# Editing a nanobody against an EnvC family protein

The target was a murein hydrolase activator EnvC family protein from Brevundimonas sp., possibly a single domain of it.

Target sequence: LTPPIDGAPSQRFGRGSTGWRWRADRAEARAPASGRVAFAGPLSGWGQVVILDLGPGWRAVVSGLDEAAVETGDRVADGQVLGRSGADGEIAFELRRDERPIDPAPWLR

Starting nanobody: DVQLQASGGGSVQAGGSLRLSCVASQNLLIFTQVGWYRQVPGSQRERVALIVADVKFYAGSVEGRFTISRDNAKNSIYLQMNNLKPEDSAVYYCRAARSREYWGQGTQVTVSS

Structure prediction before any mutation:
Amino acid sequence: LTPPIDGAPSQRFGRGSTGWRWRADRAEARAPASGRVAFAGPLSGWGQVVILDLGPGWRAVVSGLDEAAVETGDRVADGQVLGRSGADGEIAFELRRDERPIDPAPWLR
Amino acid sequence: DVQLQASGGGSVQAGGSLRLSCVASQNLLIFTQVGWYRQVPGSQRERVALIVADVKFYAGSVEGRFTISRDNAKNSIYLQMNNLKPEDSAVYYCRAARSREYWGQGTQVTVSS
């Protein structure tokens, strides 16, 4: 998997966090792997959210976008732009296995 | 046409638990979003918990205390509510959506201090 945002996250998976977070100023967020967009759209309180179907039991959730660049049903390539954060925004990335959030660090490179 | 029937509300003391149920008249797999909302009189209906593309989302005020689930074989959506607080008192509505949205009739939850 490829991190959706370049650079070090402001928060990693652990107590108090179900994923990684980055501070992002109008930054592009990219697909961590190829897959299908299972959902793209606003969820009140979570901003614009993109959920990727990466295969049986695997989901990636990229949230906090100001603008999504993909639609539900699209296929995306690894590294493809999913959307952009707003000014002084925060992008969150969660990796889900069998509906459980897991530490993405072992899979990120 | 889809009908949703909500049940499981009631009165409990603070710290107590309730489990809400919502039964759909059709196969839940046709919906892209299912979830629970709540409303206190005089306020807007607020989101409590959703399942979207098999990912669960919770309002911050209920995170760690409430659990949403679904049983596709029974066409049912559940909300397990633990460690209830007086501020959780509201009418709880289930919702299911794809191109159109459908709402249950609501079930009252009252938490006494």

Residues are numbered sequentially along each chain, without an antibody numbering scheme. All structures and binding outcomes here were computed, and none was measured.

The starting binder sat on the target mainly through CDR2. Its V52, A53, V55 and F57 covered a largely hydrophobic surface that included target A38, F39, L43, W46, I51 and V61. Binder D54 formed a salt bridge with target R59, while framework R47 lay against target W46 and hydrogen-bonded to the backbone of target S44.

## K56D

Binder K56, in CDR2, only grazed target R96 and E99. Replacing it with aspartate raised predicted affinity, and this mutant became the running best. D56 formed a salt bridge with R96, so the gain probably came from turning a like-charge neighbor into a partner.

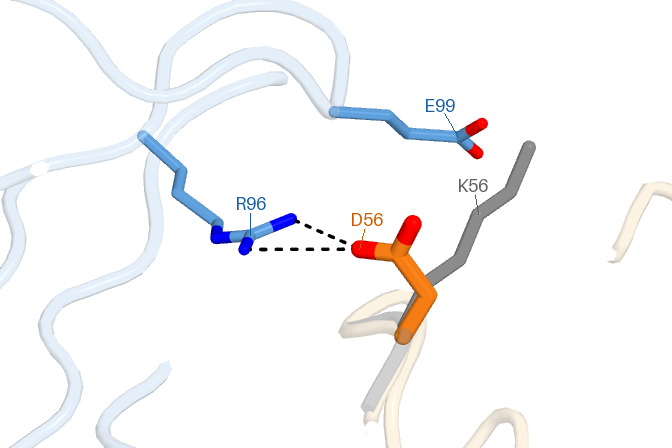
K56D beside target R96 and E99, with the old side chain gray, the new one orange and target residues blue. The close-ups each come from a single predicted structure, whose polar contacts are dashed; some don't hold up in repeat predictions, and the text doesn't count them.

## F57N

Binder F57, also in CDR2, rested on target L43, W46, V49 and I51. Predicted affinity was far lower with asparagine, and the edit was dropped. No reliable binding pose emerged. A small polar amide is probably poor cover for this hydrophobic patch.

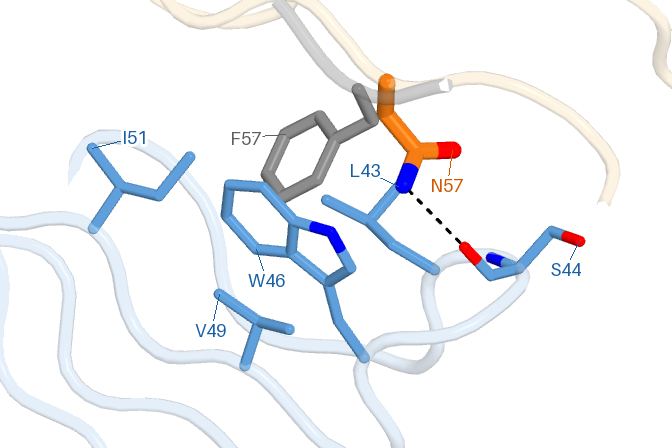
F57N with target L43, S44, W46, V49 and I51.

## A53D

The methyl group of binder A53 lay against target A38 and I51. With aspartate there, predicted affinity was lower, so alanine stayed. The mutant could not be placed with confidence. Pressing a larger, charged group against nonpolar residues may have been costly.

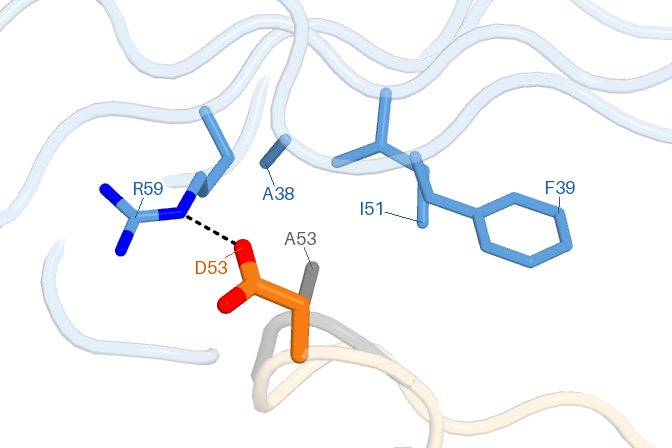
A53D with target A38, F39, I51 and R59.

## V55A

Binder V55 nestled among target I51, R59, V61 and R96. Trimming it to alanine lowered predicted affinity, and valine was retained. The pose became uncertain, plausibly because alanine left that space underfilled.

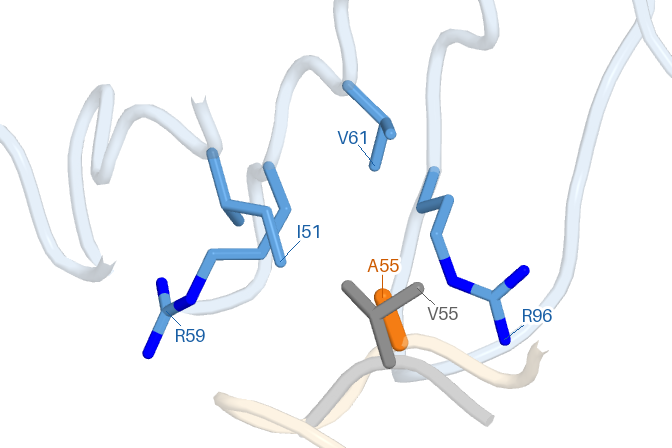
V55A among target I51, R59, V61 and R96.

## Q33S

Binder Q33, in CDR1, just brushed target F39. Serine left predicted affinity about the same and was not adopted. S33 made no lasting contact, suggesting that the original touch contributed little.

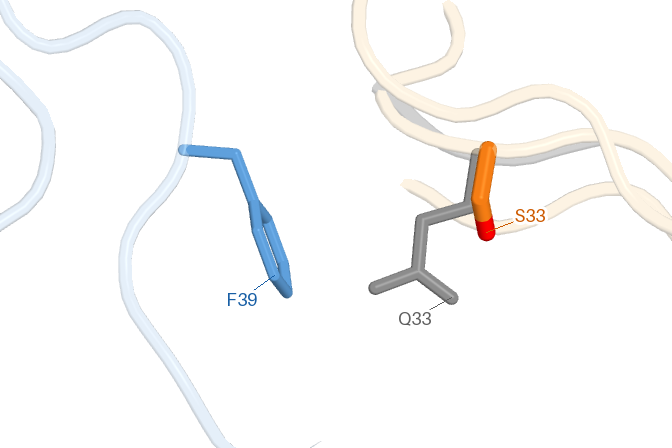
Q33S near target F39.

## F57P

This edit put proline in place of the binder ring covering target L43, W46, V49 and I51. Predicted affinity fell far below that of the running best, which stood. There was no dependable pose. Although nonpolar, proline has little reach and restricts the backbone, either of which could have disrupted CDR2.

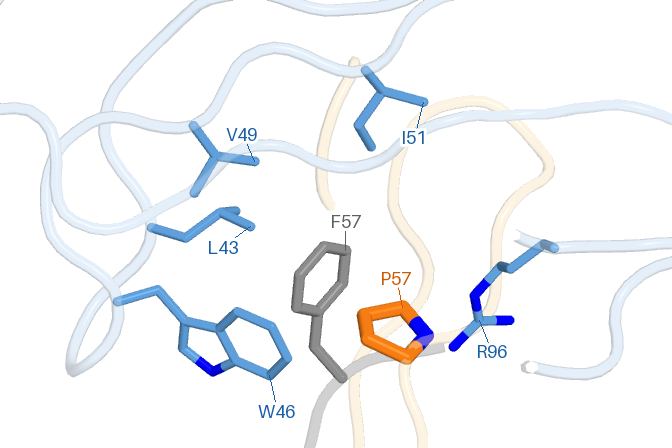
F57P with target L43, W46, V49, I51 and R96.

## Y58V+A59V+A97E

Binder Y58 and A59, in CDR2, each touched target W46 lightly, while A97 in CDR3 had no steady contact. The triple mutant had higher predicted affinity and became the running best, carrying K56D with it.

Both valines still only skimmed W46, and E97 made no regular contact. Elsewhere, binder R70 gained a salt bridge with target E99. The edited residues' contacts did not explain the gain, and no single edit could be credited.

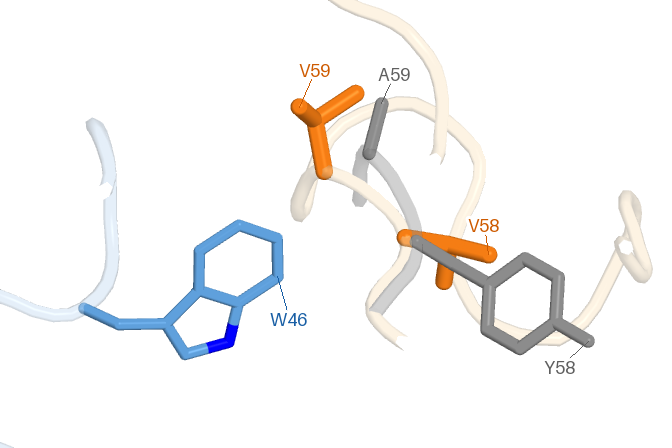
Y58V and A59V beside target W46.

## F57L

Binder F57 still lay across target L43, W46, V49 and I51 when it was changed to leucine. Predicted affinity was far higher, making this the new running best.

L57 kept only L43 and W46, but its neighbors gained contacts. Binder D56 and V58 made backbone hydrogen bonds to target R96 and W46, respectively, and binder V59 settled against target L43. Binder A53 left target I51, and the bridge from binder R70 to target E99 disappeared. Leucine probably preserved hydrophobic cover while its smaller bulk let CDR2 seat more closely.

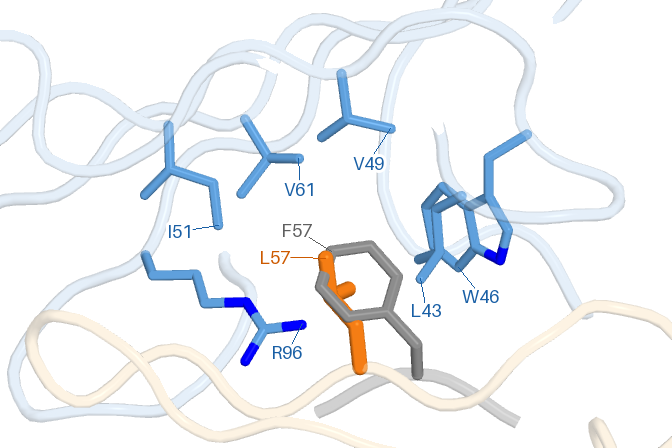
F57L with target L43, W46, V49, I51, V61 and R96.

## A53R

In the running best, binder A53 now leaned on target R59 and made a backbone hydrogen bond with it. Arginine gave far lower predicted affinity and was discarded. No convincing pose was found. A long, positive side chain could have both crowded and repelled R59. Together with A53D, this suggested a preference for a small, neutral residue.

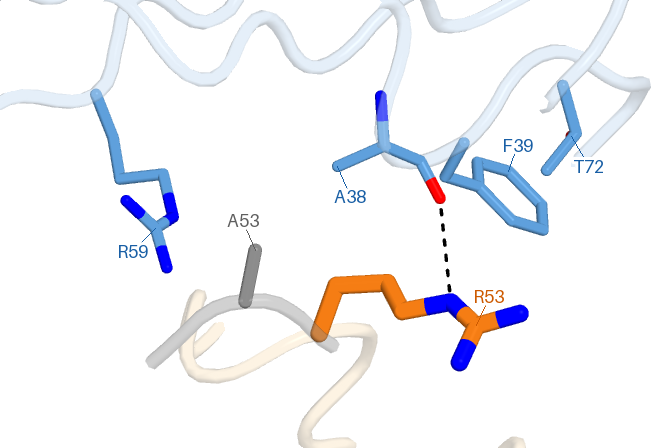
A53R with target A38, F39, R59 and T72.

## V55L

Binder V55, still enclosed by target I51, R59, V61 and R96, was enlarged to leucine. Predicted affinity dropped steeply, so valine remained. The binding pose was again unresolved. Since alanine had also fared worse, this site appeared to select for size and shape as well as hydrophobicity.

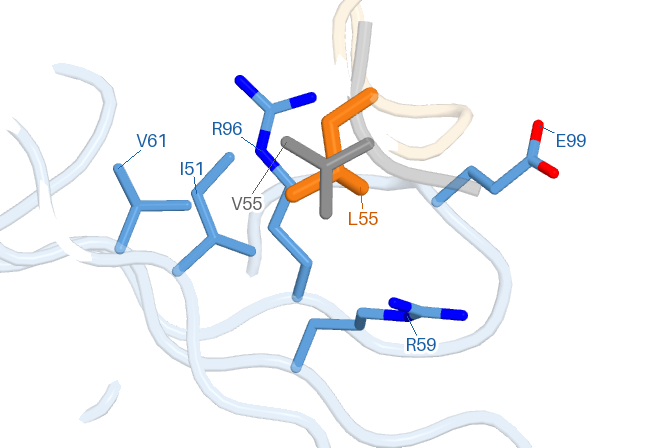
V55L among target I51, R59, V61, R96 and E99.

## V59Q

Binder V59 lay against target L43 and S44. Predicted affinity was essentially unchanged with glutamine, and the running best kept valine. Q59 touched the same residues, and binder R47 gained a hydrogen bond to the backbone of target P42. The position seemed tolerant, perhaps because a polar tip could remain in solvent.

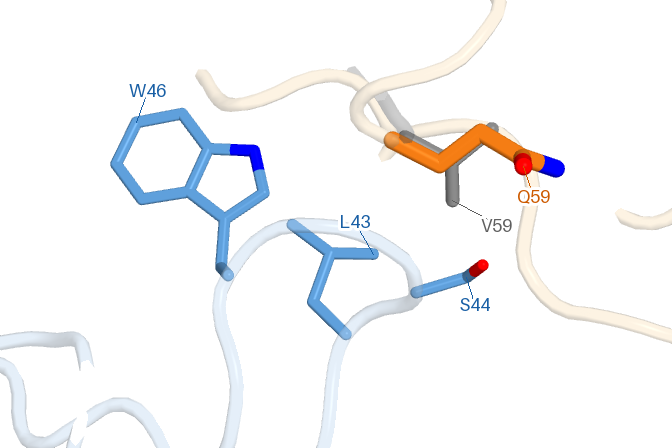
V59Q beside target L43, S44 and W46.

## D54N+V55Y+L57M

Binder D54 formed a salt bridge with target R59 while lying against the like-charged target E99. Binder V55 occupied the site around target I51 and V61, and binder L57 covered target L43 and W46. Changing all three made predicted affinity far lower, and none of the edits was kept.

The mutant had no trustworthy pose. Lost charge at 54 and a bulky ring at 55 were both plausible causes, while the effect of methionine could not be separated.

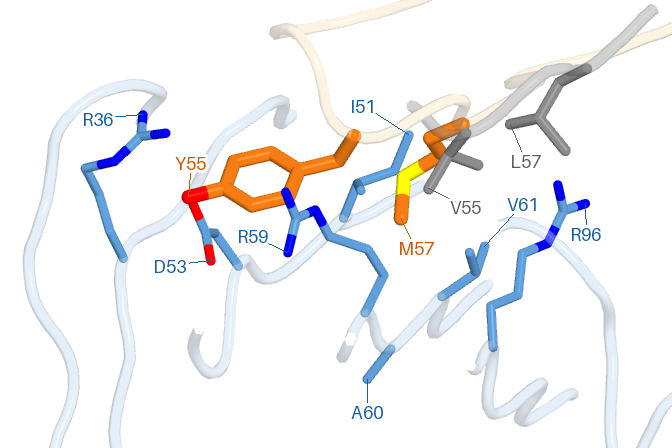
V55Y and L57M, laid onto the earlier design's pose, with target residues including I51, R59, V61 and R96.

## D54N

Here asparagine alone replaced binder D54, which bridged to target R59 and touched target E99. Predicted affinity was much lower, and aspartate stayed. N54 still contacted E99 but lost the salt bridge. Because the two side chains are similar in size, charge was the likely difference: pairing with R59 apparently outweighed any repulsion from E99.

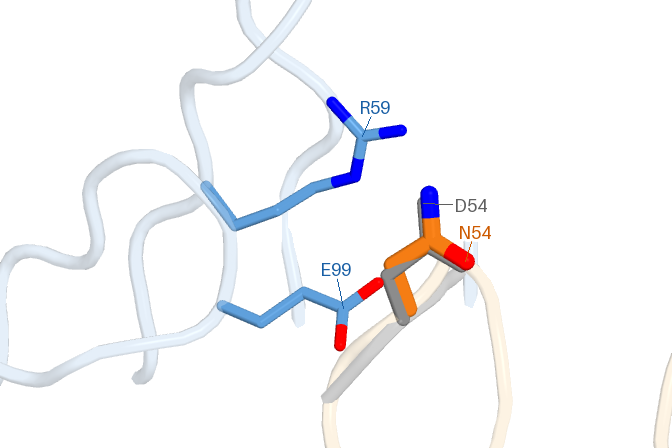
D54N with target R59 and E99.

## D54L

The same binder aspartate, next to target R59 and E99, was changed to leucine. This mutant was also set aside, with far lower predicted affinity. L54 touched E99 but could not form the bridge. Binder A53 gained contact with target A38 and I51, while binder L57 lost target L43 and binder V59 lost target L43 and S44. The charge pair may therefore have helped hold CDR2 in position.

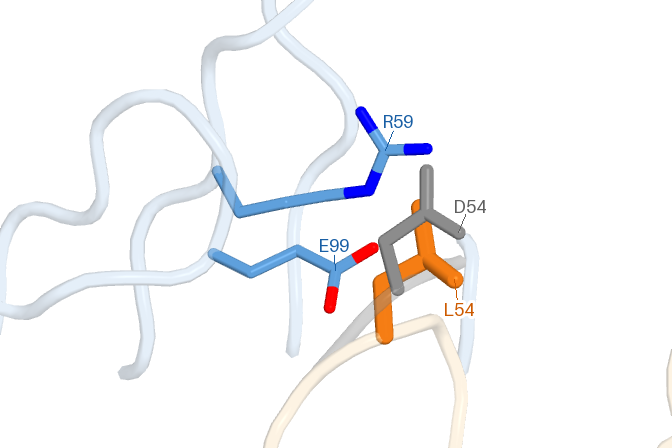
D54L with target R59 and E99.

## L50Y+V52G+L57H

In CDR2, binder L50 touched target L43, V52 touched target A38 and F39, and L57 touched target L43 and W46. The combination lowered predicted affinity sharply, leaving the running best in place. Its pose could not be established. Added bulk at 50, a missing side chain at 52 and polarity at 57 could each have spoiled the hydrophobic fit.

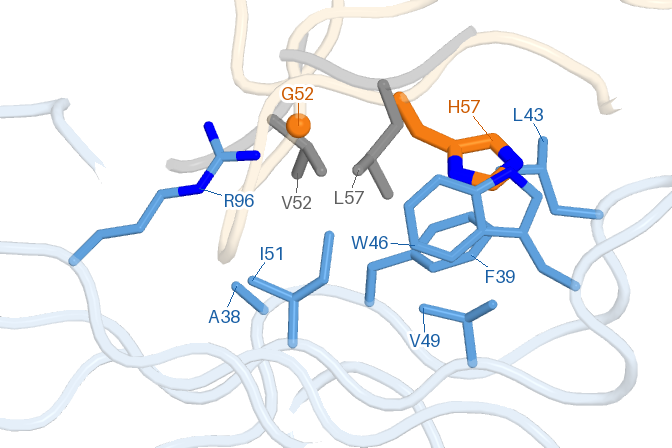
L57H and V52G, laid onto the earlier design's pose, with target residues including A38, F39, L43 and W46.

## A53L+D56T+L57V

Binder A53 contacted target R59, binder D56 held target R96 through a salt bridge and a backbone hydrogen bond, and binder L57 covered target L43 and W46. Predicted affinity was far lower for this mutant, which was not carried forward.

L53 lay against target A38, D53 and R59, but T56 had no stable contact and V57 reached only L43. Binder V59 also lost L43. New contacts appeared from binder R47, V52 and D54 to target P42, I51 and R59, respectively. Losing the holds on R96 and W46 probably outweighed these, though the edits were not tested separately.

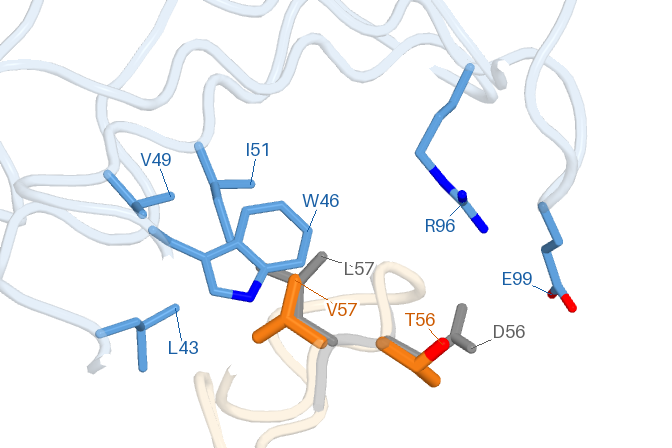
L57V and D56T with target L43, W46, V49, I51, R96 and E99.

## The final design

The best design overall carried K56D+F57L+Y58V+A59V+A97E. Its predicted affinity was far higher than that of the start, and its modelled interface was confident.

Final sequence: DVQLQASGGGSVQAGGSLRLSCVASQNLLIFTQVGWYRQVPGSQRERVALIVADVDLVVGSVEGRFTISRDNAKNSIYLQMNNLKPEDSAVYYCRAERSREYWGQGTQVTVSS

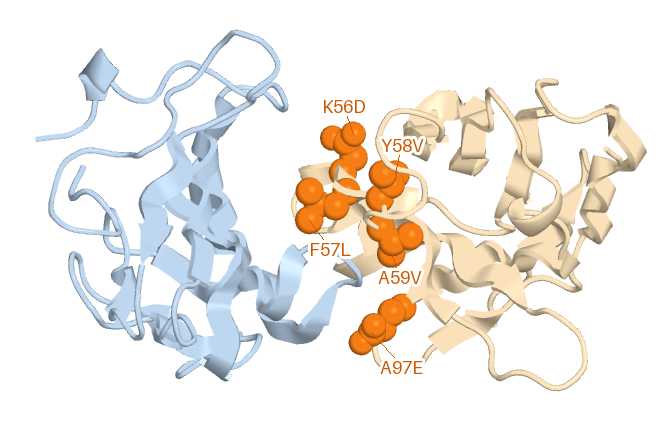
The final complex, with the target pale blue, the binder pale orange and side chains that differ from the start as orange spheres.

## What this target wants from a binder

The predictions favored an interface carried by CDR2, with aspartates at binder positions 54 and 56 paired with target R59 and R96. Between them, valine at 55 fitted against target I51 and V61 better than either alanine or leucine. Alanine was preferred at 53, and leucine at 57 suited target L43 and W46 far better than phenylalanine.

Binder R47, L50 and V52 added packing across target A38, F39 and L43, though none was tested alone. Backbone hydrogen bonds from binder V58 to target W46 and from binder G60 to target S44 completed the interface. Binder positions 33 and 59 tolerated the polar edits tried.

The predictions argued against removing the charge at 54, resizing 55, putting a larger charged residue at 53, or placing asparagine or proline at 57. Overall, they favored compact hydrophobic side chains alongside acidic partners for target R59 and R96.